User: The target is a DUF2853 family protein from Hyphomicrobiales: MSYPTYDLEKCLADIERFDSHPDRGAVERLTHYLLPTIQNHDAQFVATSEEQEVTYVEEKWAQDRLGASASAAHEAVAHVARQMKDTHNKSRITFYYLVAKKLGKLGAIPG

The starting design is an 83-residue minibinder: MTARERSALEAERYIIAAQVAILRLQRRLRKLKRAARDTARLERLIERAIAITRRMEEIKRPSAPAPEVERIYRDLMAEIRRN

Here is the predicted structure of the unmutated complex.
């Protein structure tokens, strides 16, 4: 019997497509923080075409958790959506990591 | 980090999971509406998920134990999987 767990090396490999030197400690903290979320397979990806999903990341991740202003959060999320435009299935872990990196808030990731 | 802060962060993890699950259900609802399909059951599920998530948030506020919030979350996800 196997149970769903995050795979840190897979997360690092996906992030490396956009960040050649991922902050391993930050990725580890982020995957732990989002573990209950991504155990729901439907929640493993961010649908950036859906305004509500984009707004959720801006408000609950960038602003509330990471402490960014509304304008900085909006710009960072928009930037990452463009950065990942050619990736059809945008990993929630990678998306959240890149937003935190764009904001200079990798150290603020809880854990 | 204090034990209380750690417990609150753990509860927050499950609240986020519930909130994201609601976002995904709402996306499914929009797809059904575009296809002119019956949405009544899904709408009731979303309303119930929202109410349950608010209860998790109320429990977290007084720093309730993370296991209680986790149990409520797992009950919610079981219900979502049945529908």
């Amino acid at each position: 019997m196997s149970y769903p767990t995050y795979d840190l090396e897979k997360c690092l490999a996906d992030i490396e497509r956009f960040d050649s030197h991922p902050d391993r400690g930050a990725v580890e903290r982020l995957t732990h923080y989002l573990l209950p979320t991504i155990q729901n397979h439907d929640a493993q990806f961010v649908a950036t075409s859906e305004e509500q999903e984009v707004t959720y990341v801006e408000e609950k991740w960038a602003q509330d958790r990471l402490g960014a202003s509304a304008s900085a959060a909006h710009e960072a999320v928009a930037h990452v959506a463009r950065q990942m435009k050619d990736t059809h299935n945008k990993s929630r872990i990678t998306f959240y990591y890149l937003v935190a990196k764009k904001l200079g808030k990798l150290g603020a990731i809880p854990g | 980090m204090t034990a209380r802060e750690r417990s609150a962060l753990e509860a927050e993890r499950y609240i986020i999971a519930a909130q994201v699950a609601i976002l995904r259900l709402q996306r499914r609802l929009r797809k059904l509406k575009r296809a002119a399909r019956d949405t009544a059951r899904l709408e009731r599920l979303i309303e119930r998920a929202i109410a349950i998530t608010r209860r998790m948030e109320e429990i977290k506020r007084p720093s309730a134990p993370a296991p209680e919030v986790e149990r409520i979350y797992r009950d919610l996800m079981a219900e979502i999987r049945r529908n």

How does it sit on the target?

Expert: Mainly through helix 1. Binder Leu9, Glu12, Arg13, Tyr14, Ile16 and Ala17 cover the target's helical stretch from His32 to Thr37. Further along, Gln19, Val20 and Leu23 meet target Tyr56, while Arg24, Arg27 and Arg30 face the target's acidic Asp42, Glu50 and Glu53. From helix 3, Met77 touches target Asn40.

All structures and binding changes here are computed, reflecting how a prediction model rates each variant's interface rather than any measurement.

User: What does the first round's mutation, p.Val20Ile, do?

Expert: Predicted binding is essentially unchanged. Either helix 1 side chain rests against target Thr37, Ala43, Tyr56 and Arg92. The extra methyl group seems to fit, though binder Ala17 loses its backbone hydrogen bond to Thr37. The starting design remains the reference, the best so far.

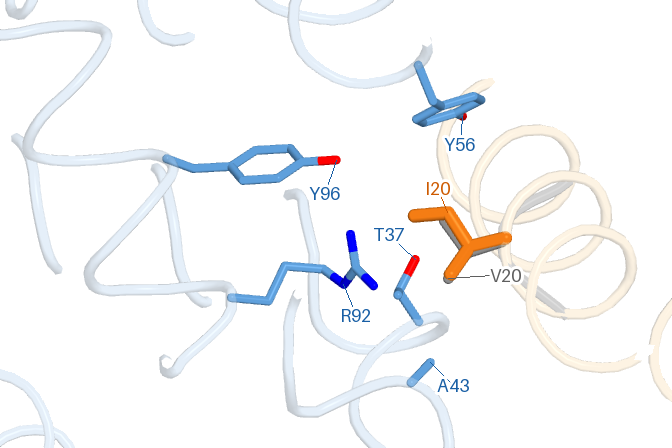
Binder p.Val20Ile, with the old side chain gray, the new one orange, and target Thr37, Ala43, Tyr56 and Arg92 blue. Dashes in these pictures mark polar contacts in a single prediction; some don't hold up in repeat predictions, and the text doesn't count them.

User: And p.Glu68Lys, in helix 3?

Expert: This variant is predicted to bind more tightly and becomes the reference. The charge flips from negative to positive, but neither residue steadily touches the target, so contacts don't explain the gain.

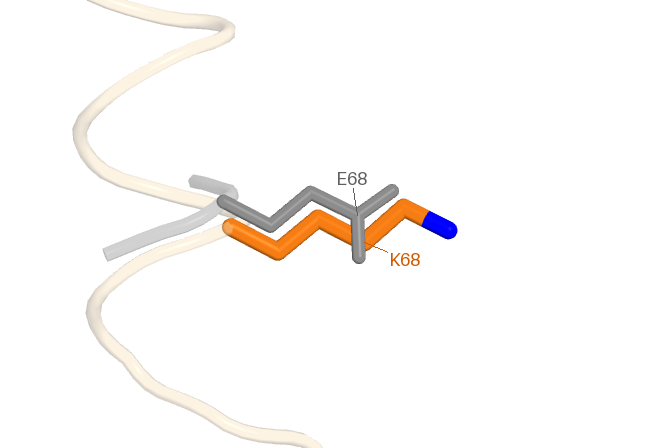
Binder p.Glu68Lys, with no target residue close enough to show.

User: What about p.Val20Ile on this new background?

Expert: Again, predicted binding hardly moves. Isoleucine keeps valine's target neighbours, and the same Ala17 backbone bond disappears. The binder keeps Val20.

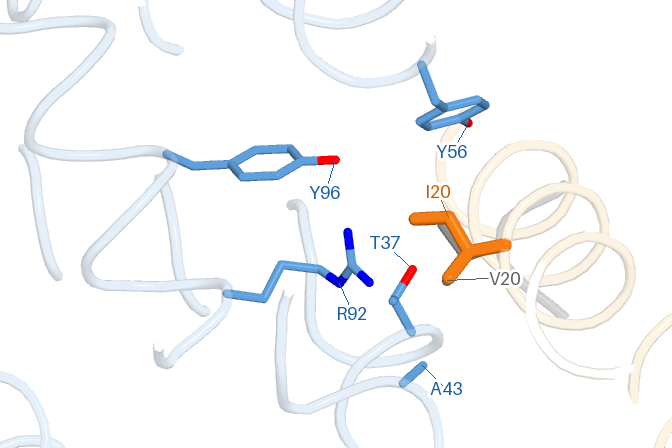
Binder p.Val20Ile among target Thr37, Ala43, Tyr56 and Arg92.

User: How does p.Tyr14Lys fare?

Expert: It is predicted to bind far more weakly, so tyrosine stays. Its ring lies against target Pro36, whereas lysine finds no lasting partner, and binder Met77 also leaves target Asn40. Aromatic rings pair well with proline, and a flexible, charged chain probably cannot supply that flat surface.

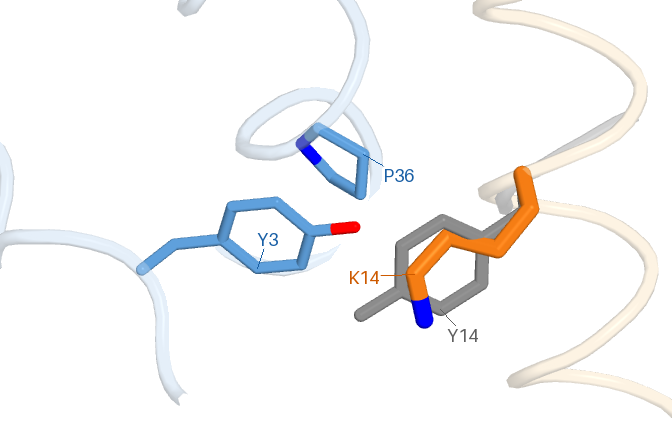
Binder p.Tyr14Lys with target Tyr3 and Pro36.

User: What if helix 1 takes both p.Gln19His and p.Arg27Lys?

Expert: Modelled binding is about level, and neither is kept. Histidine preserves glutamine's hydrogen bond and packing with target Tyr56. Lysine still touches target Glu50, but without arginine's salt bridge. Binder Val20 and Arg24 also lose their packing against target Tyr56 and Glu53, respectively, at no evident net cost.

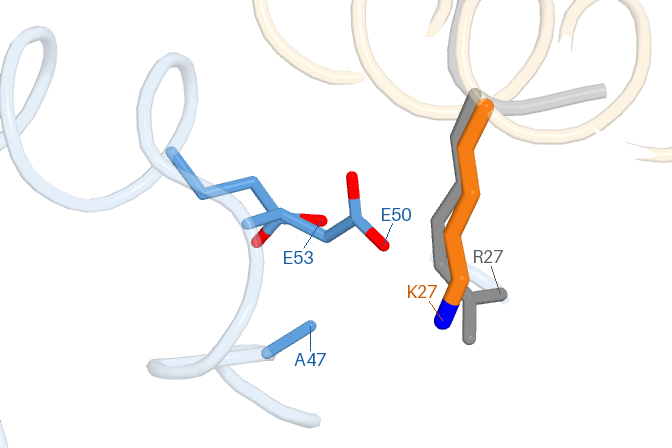
Binder p.Arg27Lys with target Ala47, Glu50 and Glu53.

User: And p.Ala40Thr, in helix 2?

Expert: No real change in binding is predicted. Threonine adds a hydroxyl and some bulk, but neither residue engages the target. The reference stands.

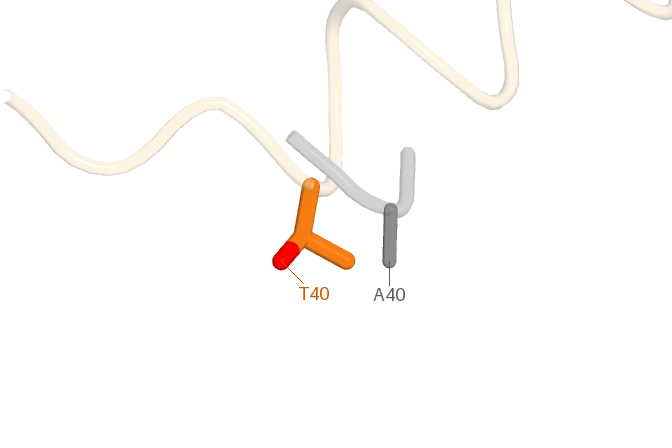
Binder p.Ala40Thr, with no target residue nearby.

User: What comes of p.Ile16Val with p.Pro65Asn?

Expert: The double mutant is predicted to bind more tightly, and both mutations enter the reference. In helix 1, Ile16 leans on target Tyr33, while the smaller valine only grazes Tyr33, Thr37 and Tyr56. Binder Val20 loses contact with target Arg92. Position 65, in a binder loop, has no steady target contact before or after. These contacts offer no clear reason for the gain, and neither mutation can be credited alone.

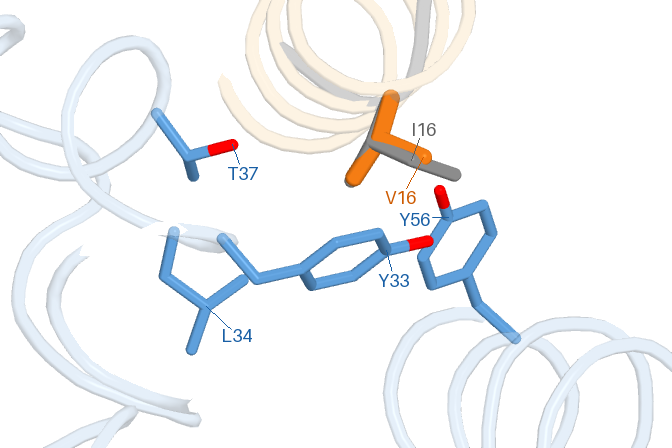
Binder p.Ile16Val with target Tyr33, Leu34, Thr37 and Tyr56.

User: What does p.Ala21Gln do in helix 1?

Expert: Expected binding stays much the same, so alanine remains. The longer glutamine settles against target Asn40, which alanine only brushes. Binder Tyr73 trades a hydrogen bond to the target's Pro36 backbone for one to Asn40, and Val20 regains target Arg92. Meanwhile binder Arg24 loses its bond to the target's Asp42 backbone and its packing against Glu53. The gains and losses may cancel.

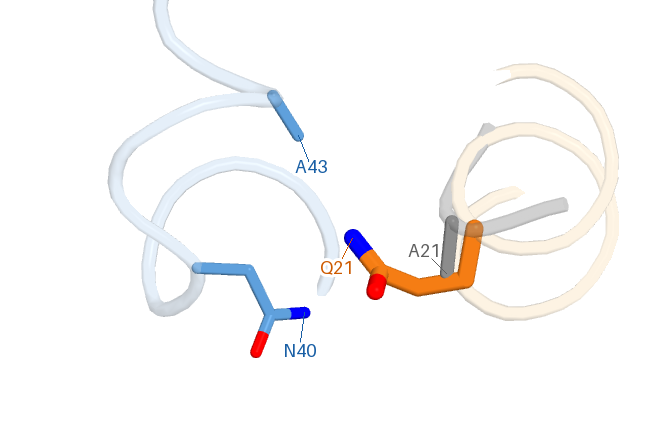
Binder p.Ala21Gln beside target Asn40 and Ala43.

User: How about a round pairing p.Glu10Met and p.Arg24Asp?

Expert: The pair is predicted to bind about as well as the reference and is not adopted. Binder position 10 loses a faint touch on target His32. Asp24 still meets target Asp42, but gives up arginine's hydrogen bond there and its salt bridges to Asp42 and Glu53, placing like charge near Glu53. The binder's Tyr73 and Met77 contacts go too, while Val20 regains target Arg92. The contacts don't explain why this charge reversal is tolerated.

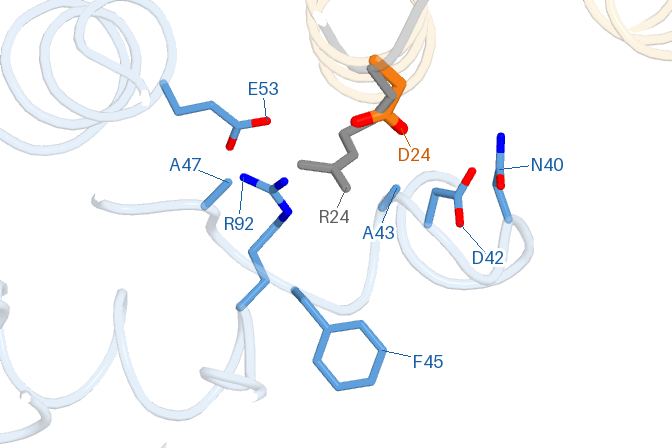
Binder p.Arg24Asp with target Asn40, Asp42, Glu53 and Arg92.

User: And p.Gln19Asp?

Expert: The predictions show similar binding, and glutamine stays. Aspartate also touches and hydrogen-bonds to target Tyr56, suggesting that several polar groups can serve here. Binder Val20 swaps contact with Tyr56 for target Arg92, and Arg24 stops packing against target Glu53.

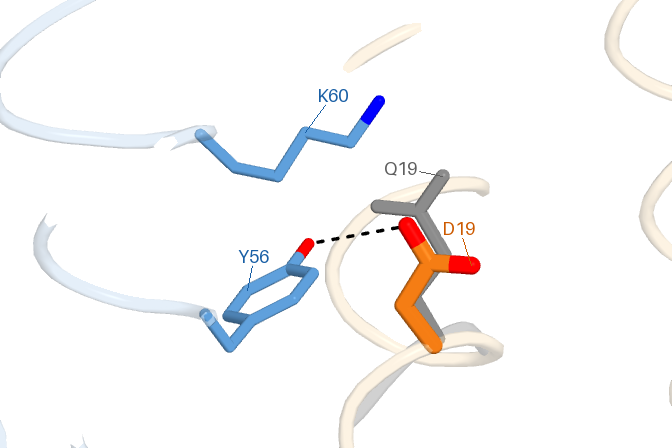
Binder p.Gln19Asp with target Tyr56 and Lys60.

User: What happens with p.Arg24Gln?

Expert: Computed binding holds steady, as does the reference. Neutral glutamine lies against target Asp42 without arginine's hydrogen bond or salt bridges. Those ion pairs may contribute little overall, perhaps because water solvates the charges nearly as well.

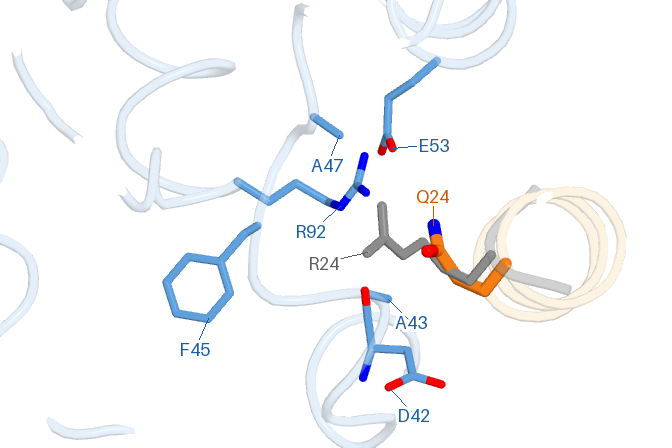
Binder p.Arg24Gln with target Asp42, Ala43 and Glu53.

User: What about p.Arg13Trp together with p.Val16Tyr?

Expert: This combination is predicted to bind far more weakly and is dropped. Trp13 retains contact with target Tyr33 and Pro36, but loses arginine's packing against His32 and the hydrogen bond to its backbone. Tyr16 reaches well beyond valine, contacting target Tyr33, Leu34, Tyr56 and Lys60 and hydrogen-bonding to Tyr96. Two bulky rings a helical turn apart may crowd the interface despite the added contacts, though their effects cannot be separated.

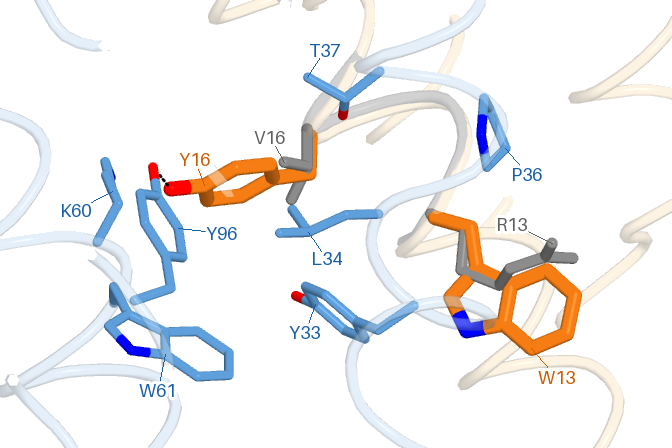
Binder p.Arg13Trp and p.Val16Tyr with target Tyr33, Leu34, Pro36, Lys60 and Tyr96.

User: And p.Arg13Asp alone?

Expert: Much weaker binding is predicted, so arginine stays. Aspartate loses target His32 and Tyr33 and scarcely reaches Pro36. Along the helix, binder Leu9 comes away from target Tyr33 and Pro110, and Glu12 loses its hydrogen bond to Tyr33. A short, negative side chain may sit poorly near the target's backbone carbonyls, unsettling this end of the helix.

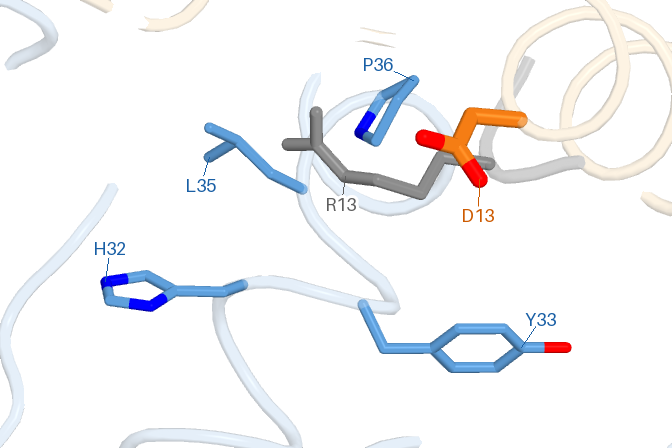
Binder p.Arg13Asp with target His32, Tyr33, Leu35 and Pro36.

User: How do p.Ala3Pro and p.Lys60Glu fare together?

Expert: They leave predicted binding about where it is and are not carried forward. One puts proline at the start of helix 1, and the other reverses a charge in helix 2. Neither site holds a target contact before or after.

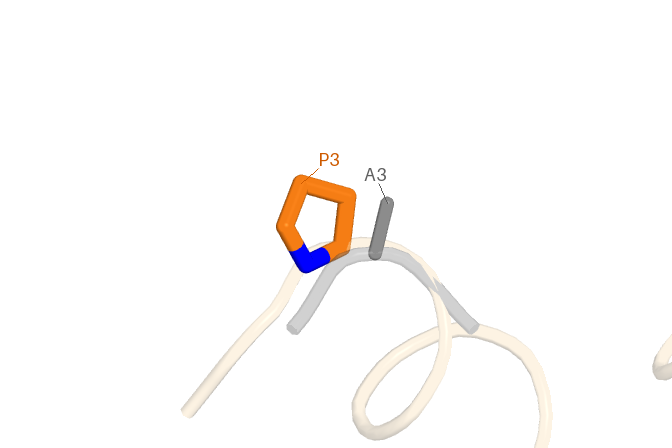
Binder p.Ala3Pro, with no target residue in range.

User: What does p.Gln19Arg do?

Expert: It makes little difference to modelled binding, and the reference keeps glutamine. Arginine still lies against target Tyr56, but loses the hydrogen bond and brings positive charge near target Lys60. That bond therefore looks dispensable.

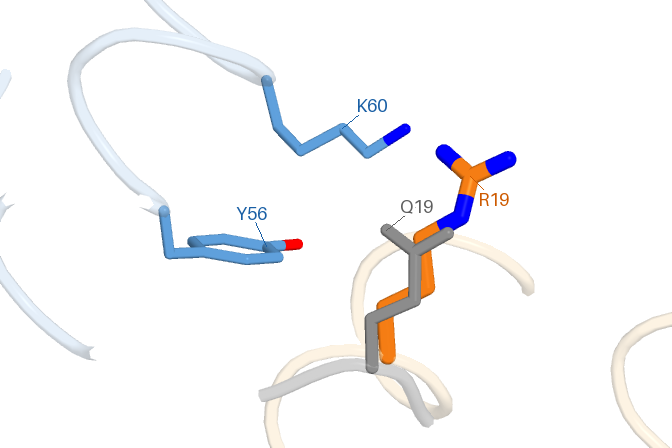
Binder p.Gln19Arg with target Tyr56 and Lys60.

User: And p.Pro62Val, in helix 2?

Expert: With valine, the design is predicted to bind more tightly, making it the new reference. Neither residue has a stable target contact, and binder Arg24 loses its packing against target Glu53, so contacts don't account for it. Removing proline's backbone constraint might help indirectly.

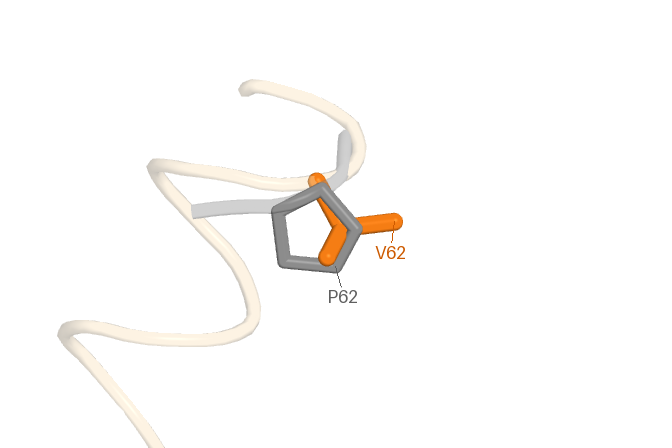
Binder p.Pro62Val, with no target residue close by.

User: What comes of p.Arg24Ser?

Expert: Binding is predicted to be comparable, and arginine is retained. Serine only skims target Asp42, losing the hydrogen bond and salt bridges. Binder Arg27 switches its salt bridge from target Glu50 to Glu53, possibly compensating in part.

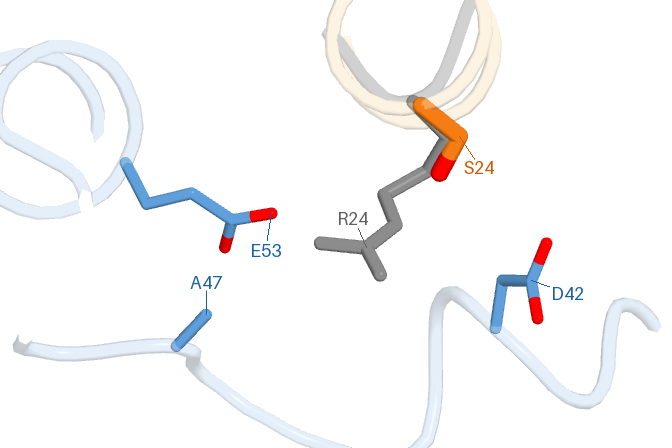
Binder p.Arg24Ser with target Asp42, Ala47 and Glu53.

User: How about p.Arg13Ser?

Expert: Predicted binding is roughly unchanged, and the reference stands. Serine gives up target His32 but hydrogen-bonds to the Tyr33 backbone and still touches Pro36. Binder Val16 closes onto target Tyr33, while Met77 leaves target Asn40. A small, neutral donor apparently suffices, suggesting that aspartate's problem is its charge more than its length.

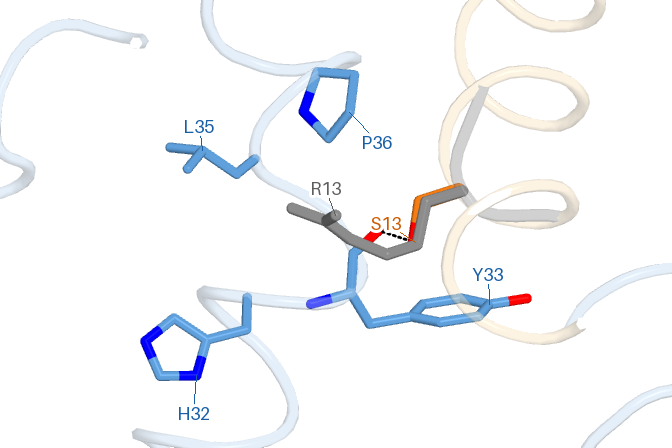
Binder p.Arg13Ser with target His32, Tyr33, Leu35 and Pro36.

User: Which design comes out best overall?

Expert: It is this one: MTARERSALEAERYIVAAQVAILRLQRRLRKLKRAARDTARLERLIERAIAITRRMEEIKRVSANAPKVERIYRDLMAEIRRN

It carries p.Ile16Val, p.Pro62Val, p.Pro65Asn and p.Glu68Lys, and is predicted to bind far more tightly than the start, with a confidently modelled interface.

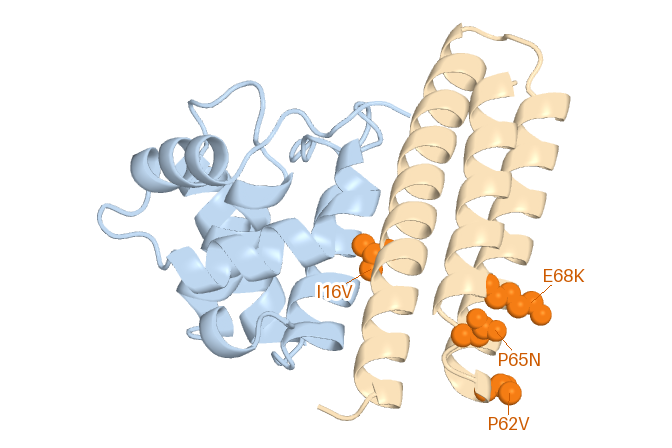
The final complex, with the target pale blue, the binder pale orange and side chains that differ from the start as orange spheres.

User: So what does this target want from a binder?

Expert: The predictions favor a helix fitted against target His32 to Thr37. There they prefer aromatic tyrosine at binder position 14 and a hydrogen-bond donor, arginine or serine, at 13. Binder Leu9, Glu12 and Ala17 support this patch, and helix 3 adds Tyr73 and Met77, though none of these is varied. Compact valine at 16 is favored, but only as part of a pair.

Around target Tyr56, binder position 20 accepts valine or isoleucine beside hydrophobic Leu23, and 19 takes varied polar or charged residues. Binder arginines face the acidic patch, yet the salt bridges from 24 and 27 appear individually expendable. Val62 and Lys68 improve predicted binding without steady target contact, so positions outside the interface deserve attention too.

The changes to avoid in the binder, according to the predictions, are lysine at 14, aspartate at 13, and bulky aromatics at 13 and 16 together.